Researcher: The surface to cover belongs to a (2Fe-2S)-binding protein from a Planctomycetota bacterium. It is a patch where a short helix meets several loops, and it mixes aromatic rings, acidic groups, prolines and glycines. These are the two starting sequences.

Target: MPMIHVVDKDVSVNAPPGDAILFALWDNHVTITSICGGNCSCGACNIEVLEGMENLPPISDDEAKVLSRIKRQGPNIRLACQSIPTGDVTIRIVPED
Starting binder: GPSFAEVRRRLEEFAAKNPSLKAMAQSAINMLDALGLDDEKDSEFLREIYDLAEKANAATSLDEKMERLMEIRAAVREEAEAREQ

Structure prediction before any mutation:
């Protein structure tokens, strides 16, 4: 079962196969904001993937457009609602300055 | 008892009727798809999810609908964890 390591919150949670990181975090009471409810539109659930990017689906054009619109483009930046892990991942929710 | 196809259909109806919860409901459906459910062997589990989906569809407030959806997600997560044992 995939494990999500959240370094800035010092917590790890399981994401059963098929589940997106956003909802796995919510199920485990880890705070992460989403205004659209995970519909790939608001971009509030953006995260930094520190390890395990190969365990996430390829970024879609829709996800890339949202990240571009909110000016959070980067090789390690994903939306938690679009990130469905097939193996372990390590993420940071709150951006470092 | 209900087949997985019937359970899946009721959750899809819930997602379609509740746009604010659609992504969360679809993610629960994806977890169910990943379990590889068998209608005969998993009949008790399928009944449990079906009954919760019926309650979610019958609910009149968004708060109640969310609560039933969270119960569905918890039951699916527990089943997934049990199969990993």

How does the starting design sit on that patch?

Modeller: Two of the binder's helices do the work. On helix 2, A23, M24 and S27 gather around the target's F23, with A23 also against G38. S27 hydrogen-bonds to D19 and to the backbone of A20. Further along, N30 meets G18, M31 meets P16 and D19, and A34 meets P17. On helix 4, R73 forms salt bridges with the target's D19 and D27 and lies against F23, while R77 pairs with D27 and touches P16. M70 rests on D27, A80 on P16, and E81 and E84 sit at M1. Poses and binding effects alike come from a model's own judgement of the interface; nothing here is measured.

Researcher: Start with the binder's N30, which faces the target's G18. What does a swap from N to K at position 30 do, trading a neutral polar side chain for a longer, charged one?

Modeller: Predicted binding is greatly reduced, so the starting design remains the working design. K30 still touches G18, but elsewhere S27 loses its hydrogen bond to the backbone of A20. The longer, charged side chain may fit less well beside G18 and disturb its neighbourhood.

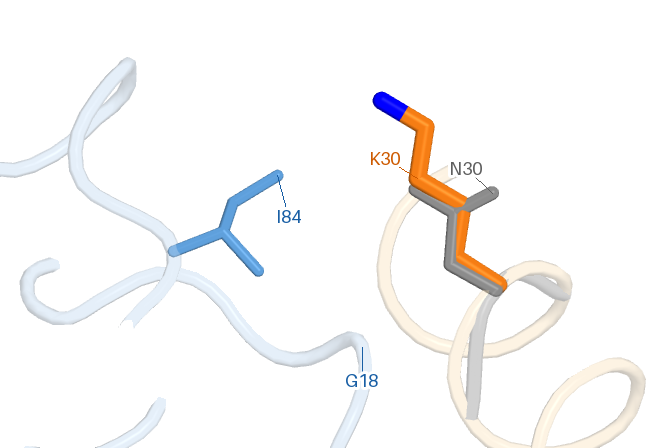
N to K at position 30, with the old side chain gray, the new one orange and the target's G18 and I84 blue. Dashes in these pictures mark polar contacts in a single prediction; the description keeps to bonds found in a majority of the models.

Researcher: At the far end of the interface, the binder's E81 lies against the target's M1. What about E to Q at position 81, which removes the charge but keeps a similar size?

Modeller: Predicted binding is essentially unchanged, and the swap is not carried forward. Q81 keeps the contact with M1. The negative charge seems to matter little here, perhaps because the neighbour it touches is an uncharged methionine.

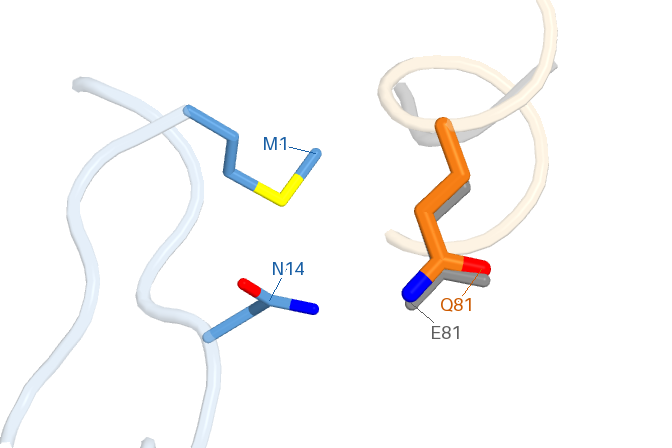
E to Q at position 81, shown with the target's M1 and N14.

Researcher: Now the binder's R73, which pairs with two acids. What follows from R to Q at position 73?

Modeller: The modelled interface deteriorates badly, and the working design stays as it was. R73 had salt bridges with D19 and D27 and a contact with F23. With Q73 the model no longer places the binder confidently, so no replacement contacts can be read. Glutamine is polar but uncharged, so it cannot form salt bridges with the two acids, which is a likely reason for the loss.

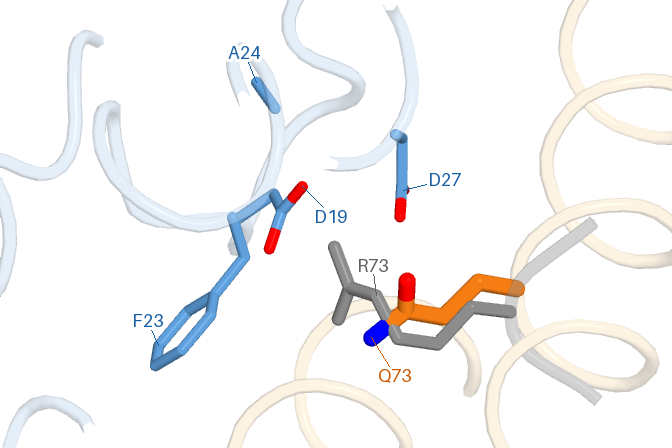
R to Q at position 73, laid onto the earlier design's pose, with the target's D19, F23, A24 and D27.

Researcher: The next design carries two swaps: S to P at position 27, in the middle of helix 2, and E to V at position 81, beside the target's M1. How does it fare?

Modeller: It ranks far lower in the predictions and is set aside. S27 had hydrogen bonds to D19 and to the backbone of A20, plus a contact with F23, and E81 had its contact with M1. Neither new residue has a reliably placed contact. Proline's side chain cannot hydrogen-bond as serine's does, which probably contributes, but the two swaps were not separated.

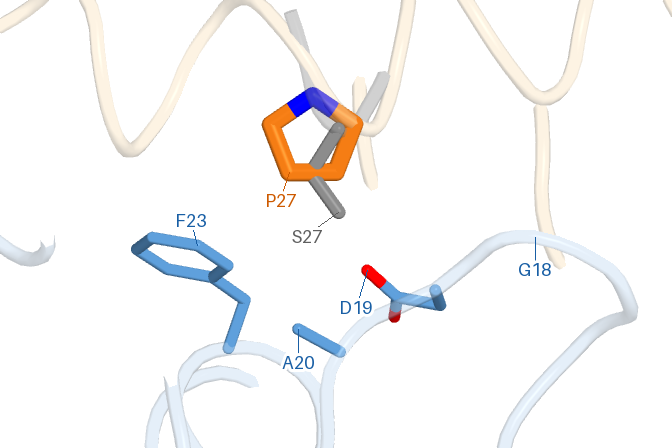
S to P at position 27, beside the target's G18, D19, A20 and F23.

Researcher: Another pair sits on helix 2: P to Q at position 19, near the target's N39, and M to L at position 24, against F23. What happens?

Modeller: This design is predicted to bind much more weakly, so it isn't kept. L24 still meets F23. The backbones of Q19 and A23 both gain hydrogen bonds to N39, and A23 touches N39 as well, yet S27 loses its bond to the backbone of A20. The new bonds evidently don't make up for whatever is lost, and the contacts don't say which swap is responsible.

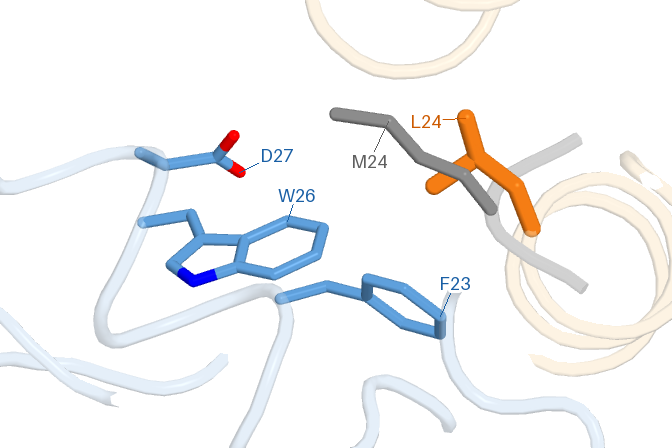
M to L at position 24, with the target's F23, W26 and D27.

Researcher: Take M to R at position 24 together with E to I at position 84. The first puts a positive charge near the target's aromatic residues; the second replaces an acid with a greasy side chain at M1. What is the result?

Modeller: The modelled interface improves, and both swaps are carried forward into a new working design. M24 touched only F23, whereas R24 reaches both F23 and W26. E84 had a hydrogen bond to the backbone of M1; I84 gives that up but keeps its contact with the M1 residue. An arginine can interact well with aromatic rings, which may help, though the gain belongs to the pair.

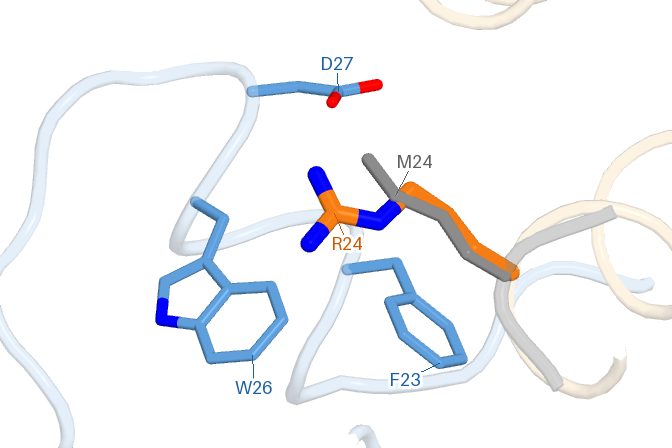
M to R at position 24, with the target's F23, W26 and D27.

Researcher: Back at position 73 in this new working design, what does R to F do, exchanging charge for an aromatic ring?

Modeller: It is predicted to destabilize the complex severely, and R73 stays. The salt bridges with D19 and D27 and the contact with F23 have no dependable replacement, because the binder is no longer placed with confidence. A ring might suit F23, but it offers no charge to the two acids, a plausible cause of the drop.

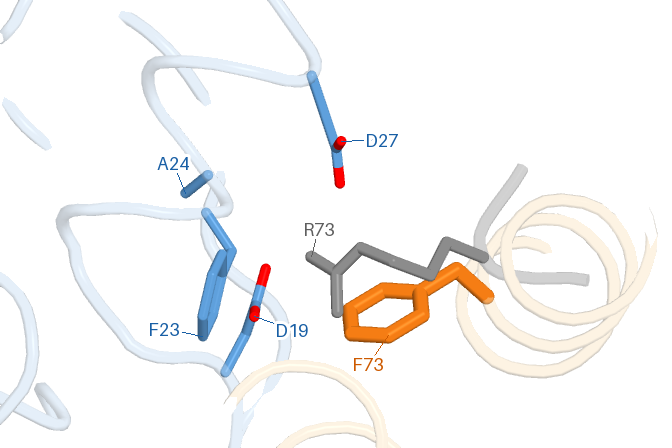
R to F at position 73, with the target's D19, F23, A24 and D27.

Researcher: Lysine would keep the positive charge. What about R to K at position 73, combined with P to A at position 19?

Modeller: Even so, predicted binding is much reduced, and neither swap is kept. K73 holds the salt bridges with D19 and D27 but loses the contact with F23. A19 has the same slight touch on N39 as P19 did. M31 gains G18, while S27 loses its bond to the backbone of A20. Charge alone may not be enough at position 73, but the swap at 19 leaves that uncertain.

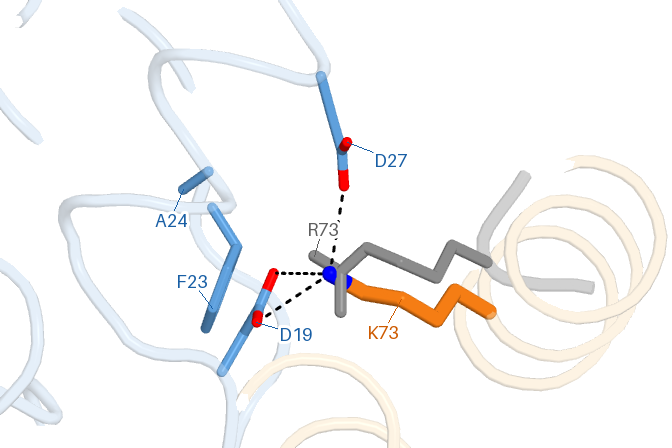
R to K at position 73, with the target's D19, F23, A24 and D27.

Researcher: The binder's A23 is a small residue between the target's F23 and G38. What does A to L at position 23 do?

Modeller: It ranks far lower, so the alanine remains. L23 keeps F23 and G38 and adds N39, so the contacts grow while the prediction falls. Size is the likely problem: the bulkier side chain may crowd a close-fitting spot.

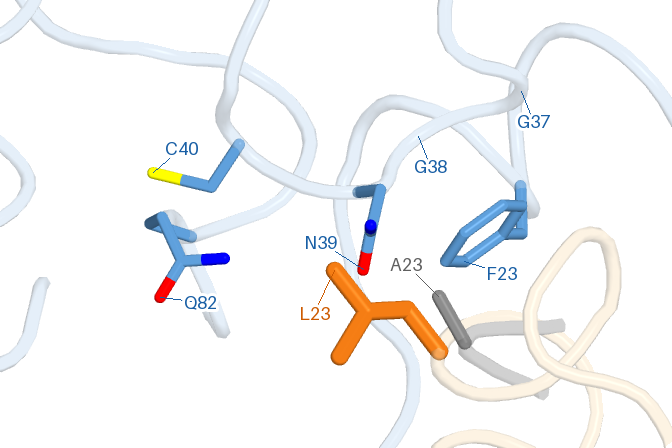
A to L at position 23, among the target's F23, G37, G38, N39, C40 and Q82.

Researcher: Now N to H at position 30, facing G18, along with R to G at position 77, facing the acids. What do the predictions say?

Modeller: The modelled interface deteriorates sharply, and the working design is unchanged. There, R77 has salt bridges with D19 and D27, a hydrogen bond to the backbone of N14 and a contact with P16. N30 touches G18. Neither new residue is placed reliably. Glycine has no side chain to replace arginine's charge and reach, which probably hurts, though H30 could share the blame.

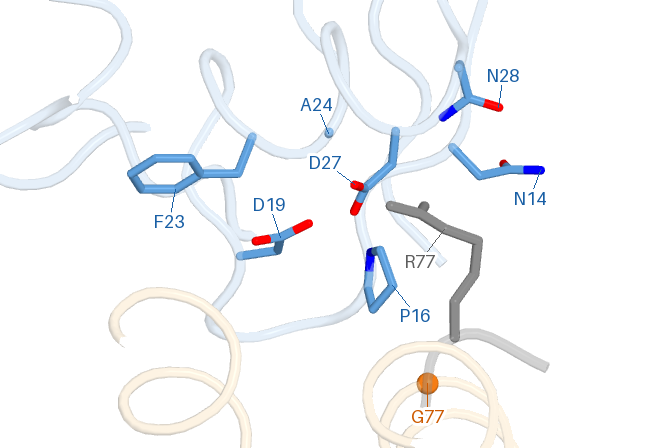
R to G at position 77, with the target's N14, P16, D19, F23, A24, D27 and N28.

Researcher: The binder's position 70 sits at the edge, near the target's D27. What comes of M to L there, one greasy side chain for another?

Modeller: Predicted binding is improved, and L70 joins the working design alongside R24 and I84. The contacts hardly explain it: M70 only grazes D27 in the previous working design, and L70 does the same.

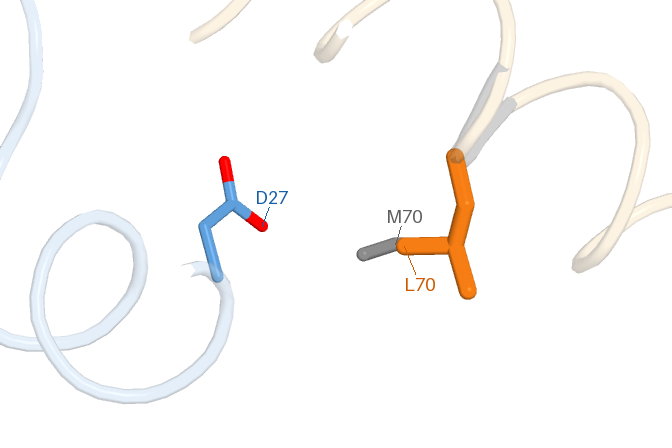
M to L at position 70, beside the target's D27.

Researcher: Two more on helix 2: R to N at position 24, by F23 and W26, and M to D at position 31, by P16 and D19. How does that design rank?

Modeller: Far lower, and it is dropped. R24's contacts with F23 and W26 and M31's with P16 and D19 all lack a confident successor. D31 would bring a negative charge close to the target's own D19, an unfavourable pairing that may contribute. N24 is also shorter and uncharged, so the damage can't be assigned to one swap.

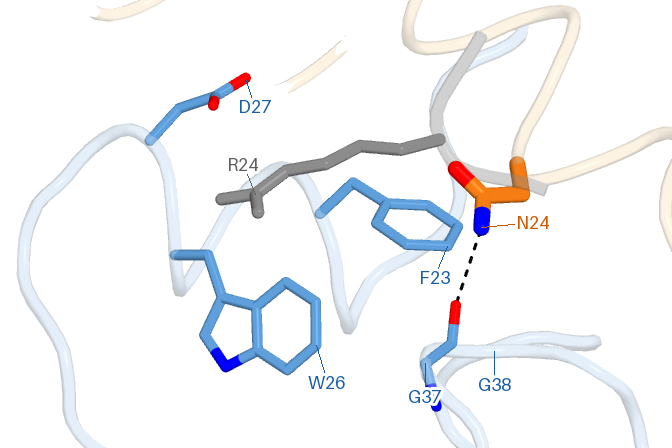
R to N at position 24, with the target's F23, W26, D27, G37 and G38.

Researcher: What about A to D at position 23, again between F23 and G38, with I to L at position 84 by M1?

Modeller: The complex is predicted to be strongly destabilized, and the working design stands. D23 keeps F23 and G38 and picks up N39, while L84 keeps M1 and adds P17. More contacts again accompany a worse prediction. Aspartate is larger than alanine and charged, so it may suit the tight spot beside F23 poorly, but the change at 84 came with it.

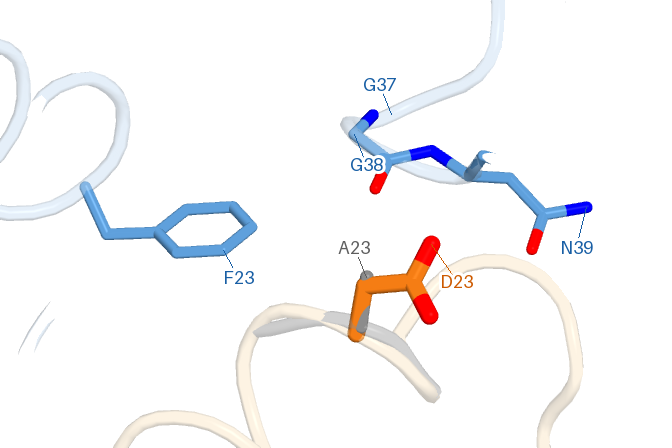
A to D at position 23, with the target's F23, G37, G38 and N39.

Researcher: Position 70 lies near an acid, D27. What does L to R at position 70 do?

Modeller: It is predicted to bind more weakly, a plain drop rather than a drastic one, so L70 stays. R70 makes no lasting contact with the target, not even the light touch on D27 that L70 had. The opposite charge nearby evidently isn't enough to secure a salt bridge.

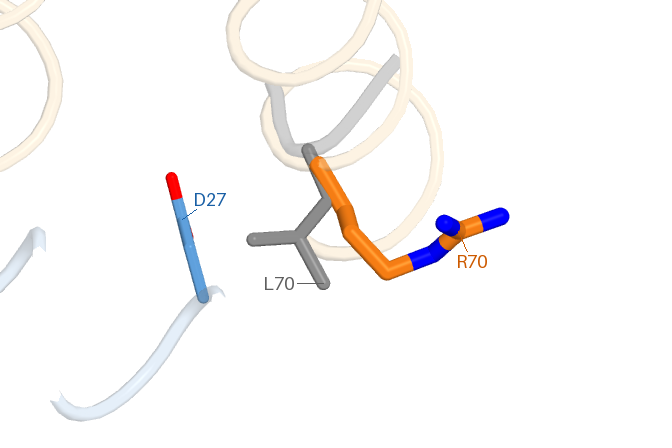
L to R at position 70, near the target's D27.

Researcher: And L to A at position 70, which stays nonpolar but shortens the side chain?

Modeller: The modelled interface deteriorates, again plainly but not drastically, and the swap isn't kept. A70 has no steady contact with the target. Alanine is probably too small to reach D27, although L70's touch is so light that this can only be part of the explanation.

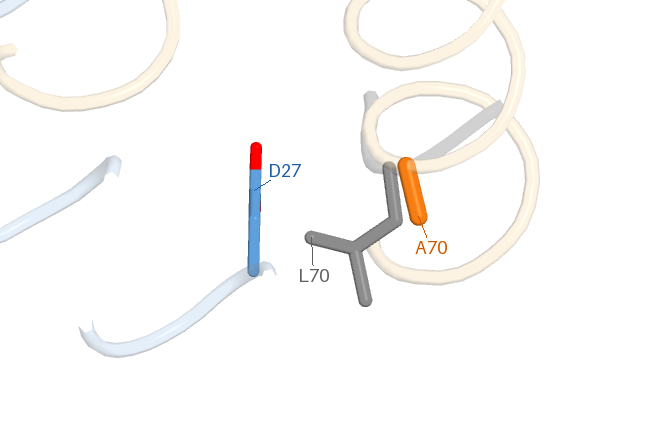
L to A at position 70, near the target's D27.

Researcher: Next, S to Y at position 27 and R to L at position 73, one on each helix. What is the outcome?

Modeller: Predicted binding falls steeply, and neither swap is adopted. S27 had its hydrogen bonds to D19 and the backbone of A20 and its contact with F23; R73 had salt bridges with D19 and D27. Neither new side chain has a trustworthy position. Leucine cannot replace the lost charge, and tyrosine is far bulkier than serine. Either could be behind the fall.

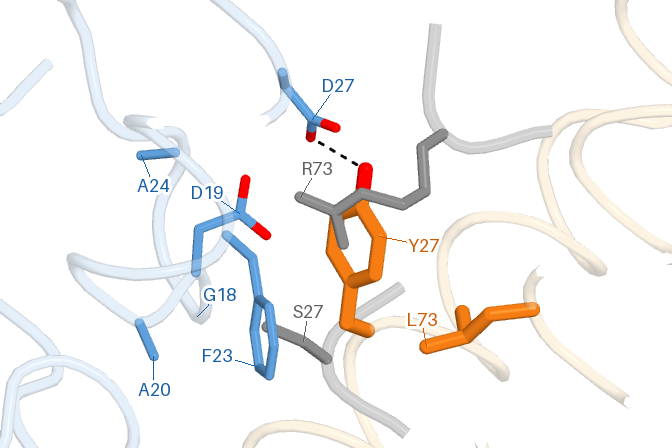
S to Y at position 27 and R to L at position 73, with the target's G18, D19, A20, F23, A24 and D27.

Researcher: What if position 24 alone goes from R to M, with I84 and L70 left in place?

Modeller: The design is predicted to bind much more weakly, so R24 stays. M24 touches both F23 and W26, just as R24 does, so the list of contacts doesn't account for the difference. What methionine lacks is the positive charge, the likeliest reason. With nothing else altered, this isolates the value of arginine here.

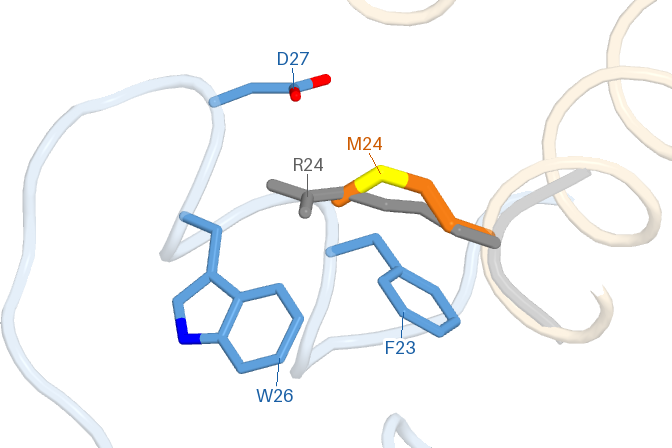
R to M at position 24, with the target's F23, W26 and D27.

Researcher: Position 81 once more: what does E to K do, reversing the charge beside M1?

Modeller: Predicted binding is practically unchanged, and E81 is retained. K81 touches M1 as E81 did. Since M1's side chain is uncharged, the sign of the charge opposite it may simply count for little.

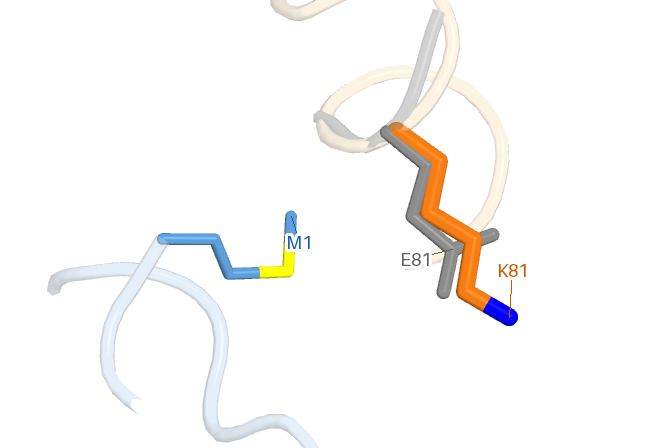
E to K at position 81, beside the target's M1.

Researcher: Finally, R to E at both position 73 and position 77, reversing two charges on helix 4. What happens?

Modeller: The modelled interface deteriorates drastically, and both arginines stay. R73 pairs with D19 and D27; R77 pairs with D27 and touches P16. Neither glutamate has a confidently modelled contact. Negative side chains facing the target's acids should repel them, a likely cause, though the shares of the two swaps are unknown.

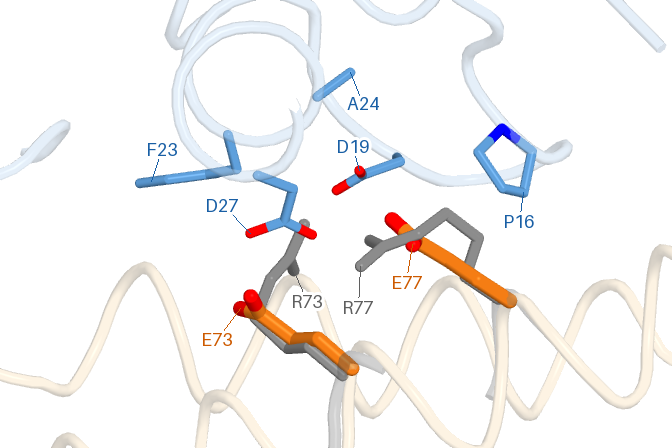
R to E at positions 73 and 77, laid onto the earlier design's pose, with the target's P16, D19, F23, A24 and D27.

Researcher: Which design ends up on top?

Modeller: The working design with R24, L70 and I84. It is predicted to bind far more tightly than the starting design, and its pose is modelled with confidence.

Final binder: GPSFAEVRRRLEEFAAKNPSLKARAQSAINMLDALGLDDEKDSEFLREIYDLAEKANAATSLDEKMERLLEIRAAVREEAEARIQ

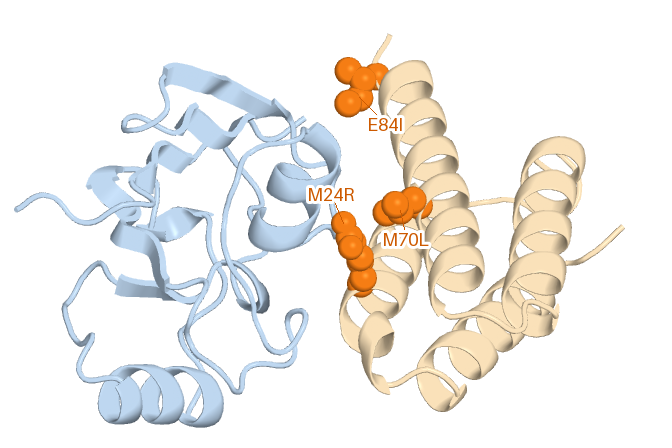
The whole final complex, with the target pale blue, the binder pale orange and the side chains that differ from the start as orange spheres.

Researcher: So what does this target want from a binder?

Modeller: The predictions favor positive charge against its acids. At position 73, arginine faces D19 and D27, and uncharged Q or F alone costs a great deal. Lysine also does badly, but only alongside a swap at 19. R77 looks similarly important, though it was never changed alone. At position 24, by F23 and W26, the predictions favor arginine over methionine, even when the contacts match.

Around F23 and G38, position 23 favors a small alanine; leucine is heavily penalized despite an added contact. Position 27 appears to want a small, hydrogen-bonding serine for D19 and A20, though both replacements came with other swaps. N30 suits G18 better than lysine does. M31's contacts with P16 and D19 are worth keeping, but its one replacement came with another swap.

At the edges, position 70 favors leucine over methionine, arginine or alanine, for reasons the contacts barely show. Position 81 tolerates E, Q or K beside M1. Isoleucine at 84 belongs to the best design, but its own share is unresolved. Above all, avoid negative charge facing D19 and D27, bulk beside G38, and the assumption that more contacts mean better predicted binding.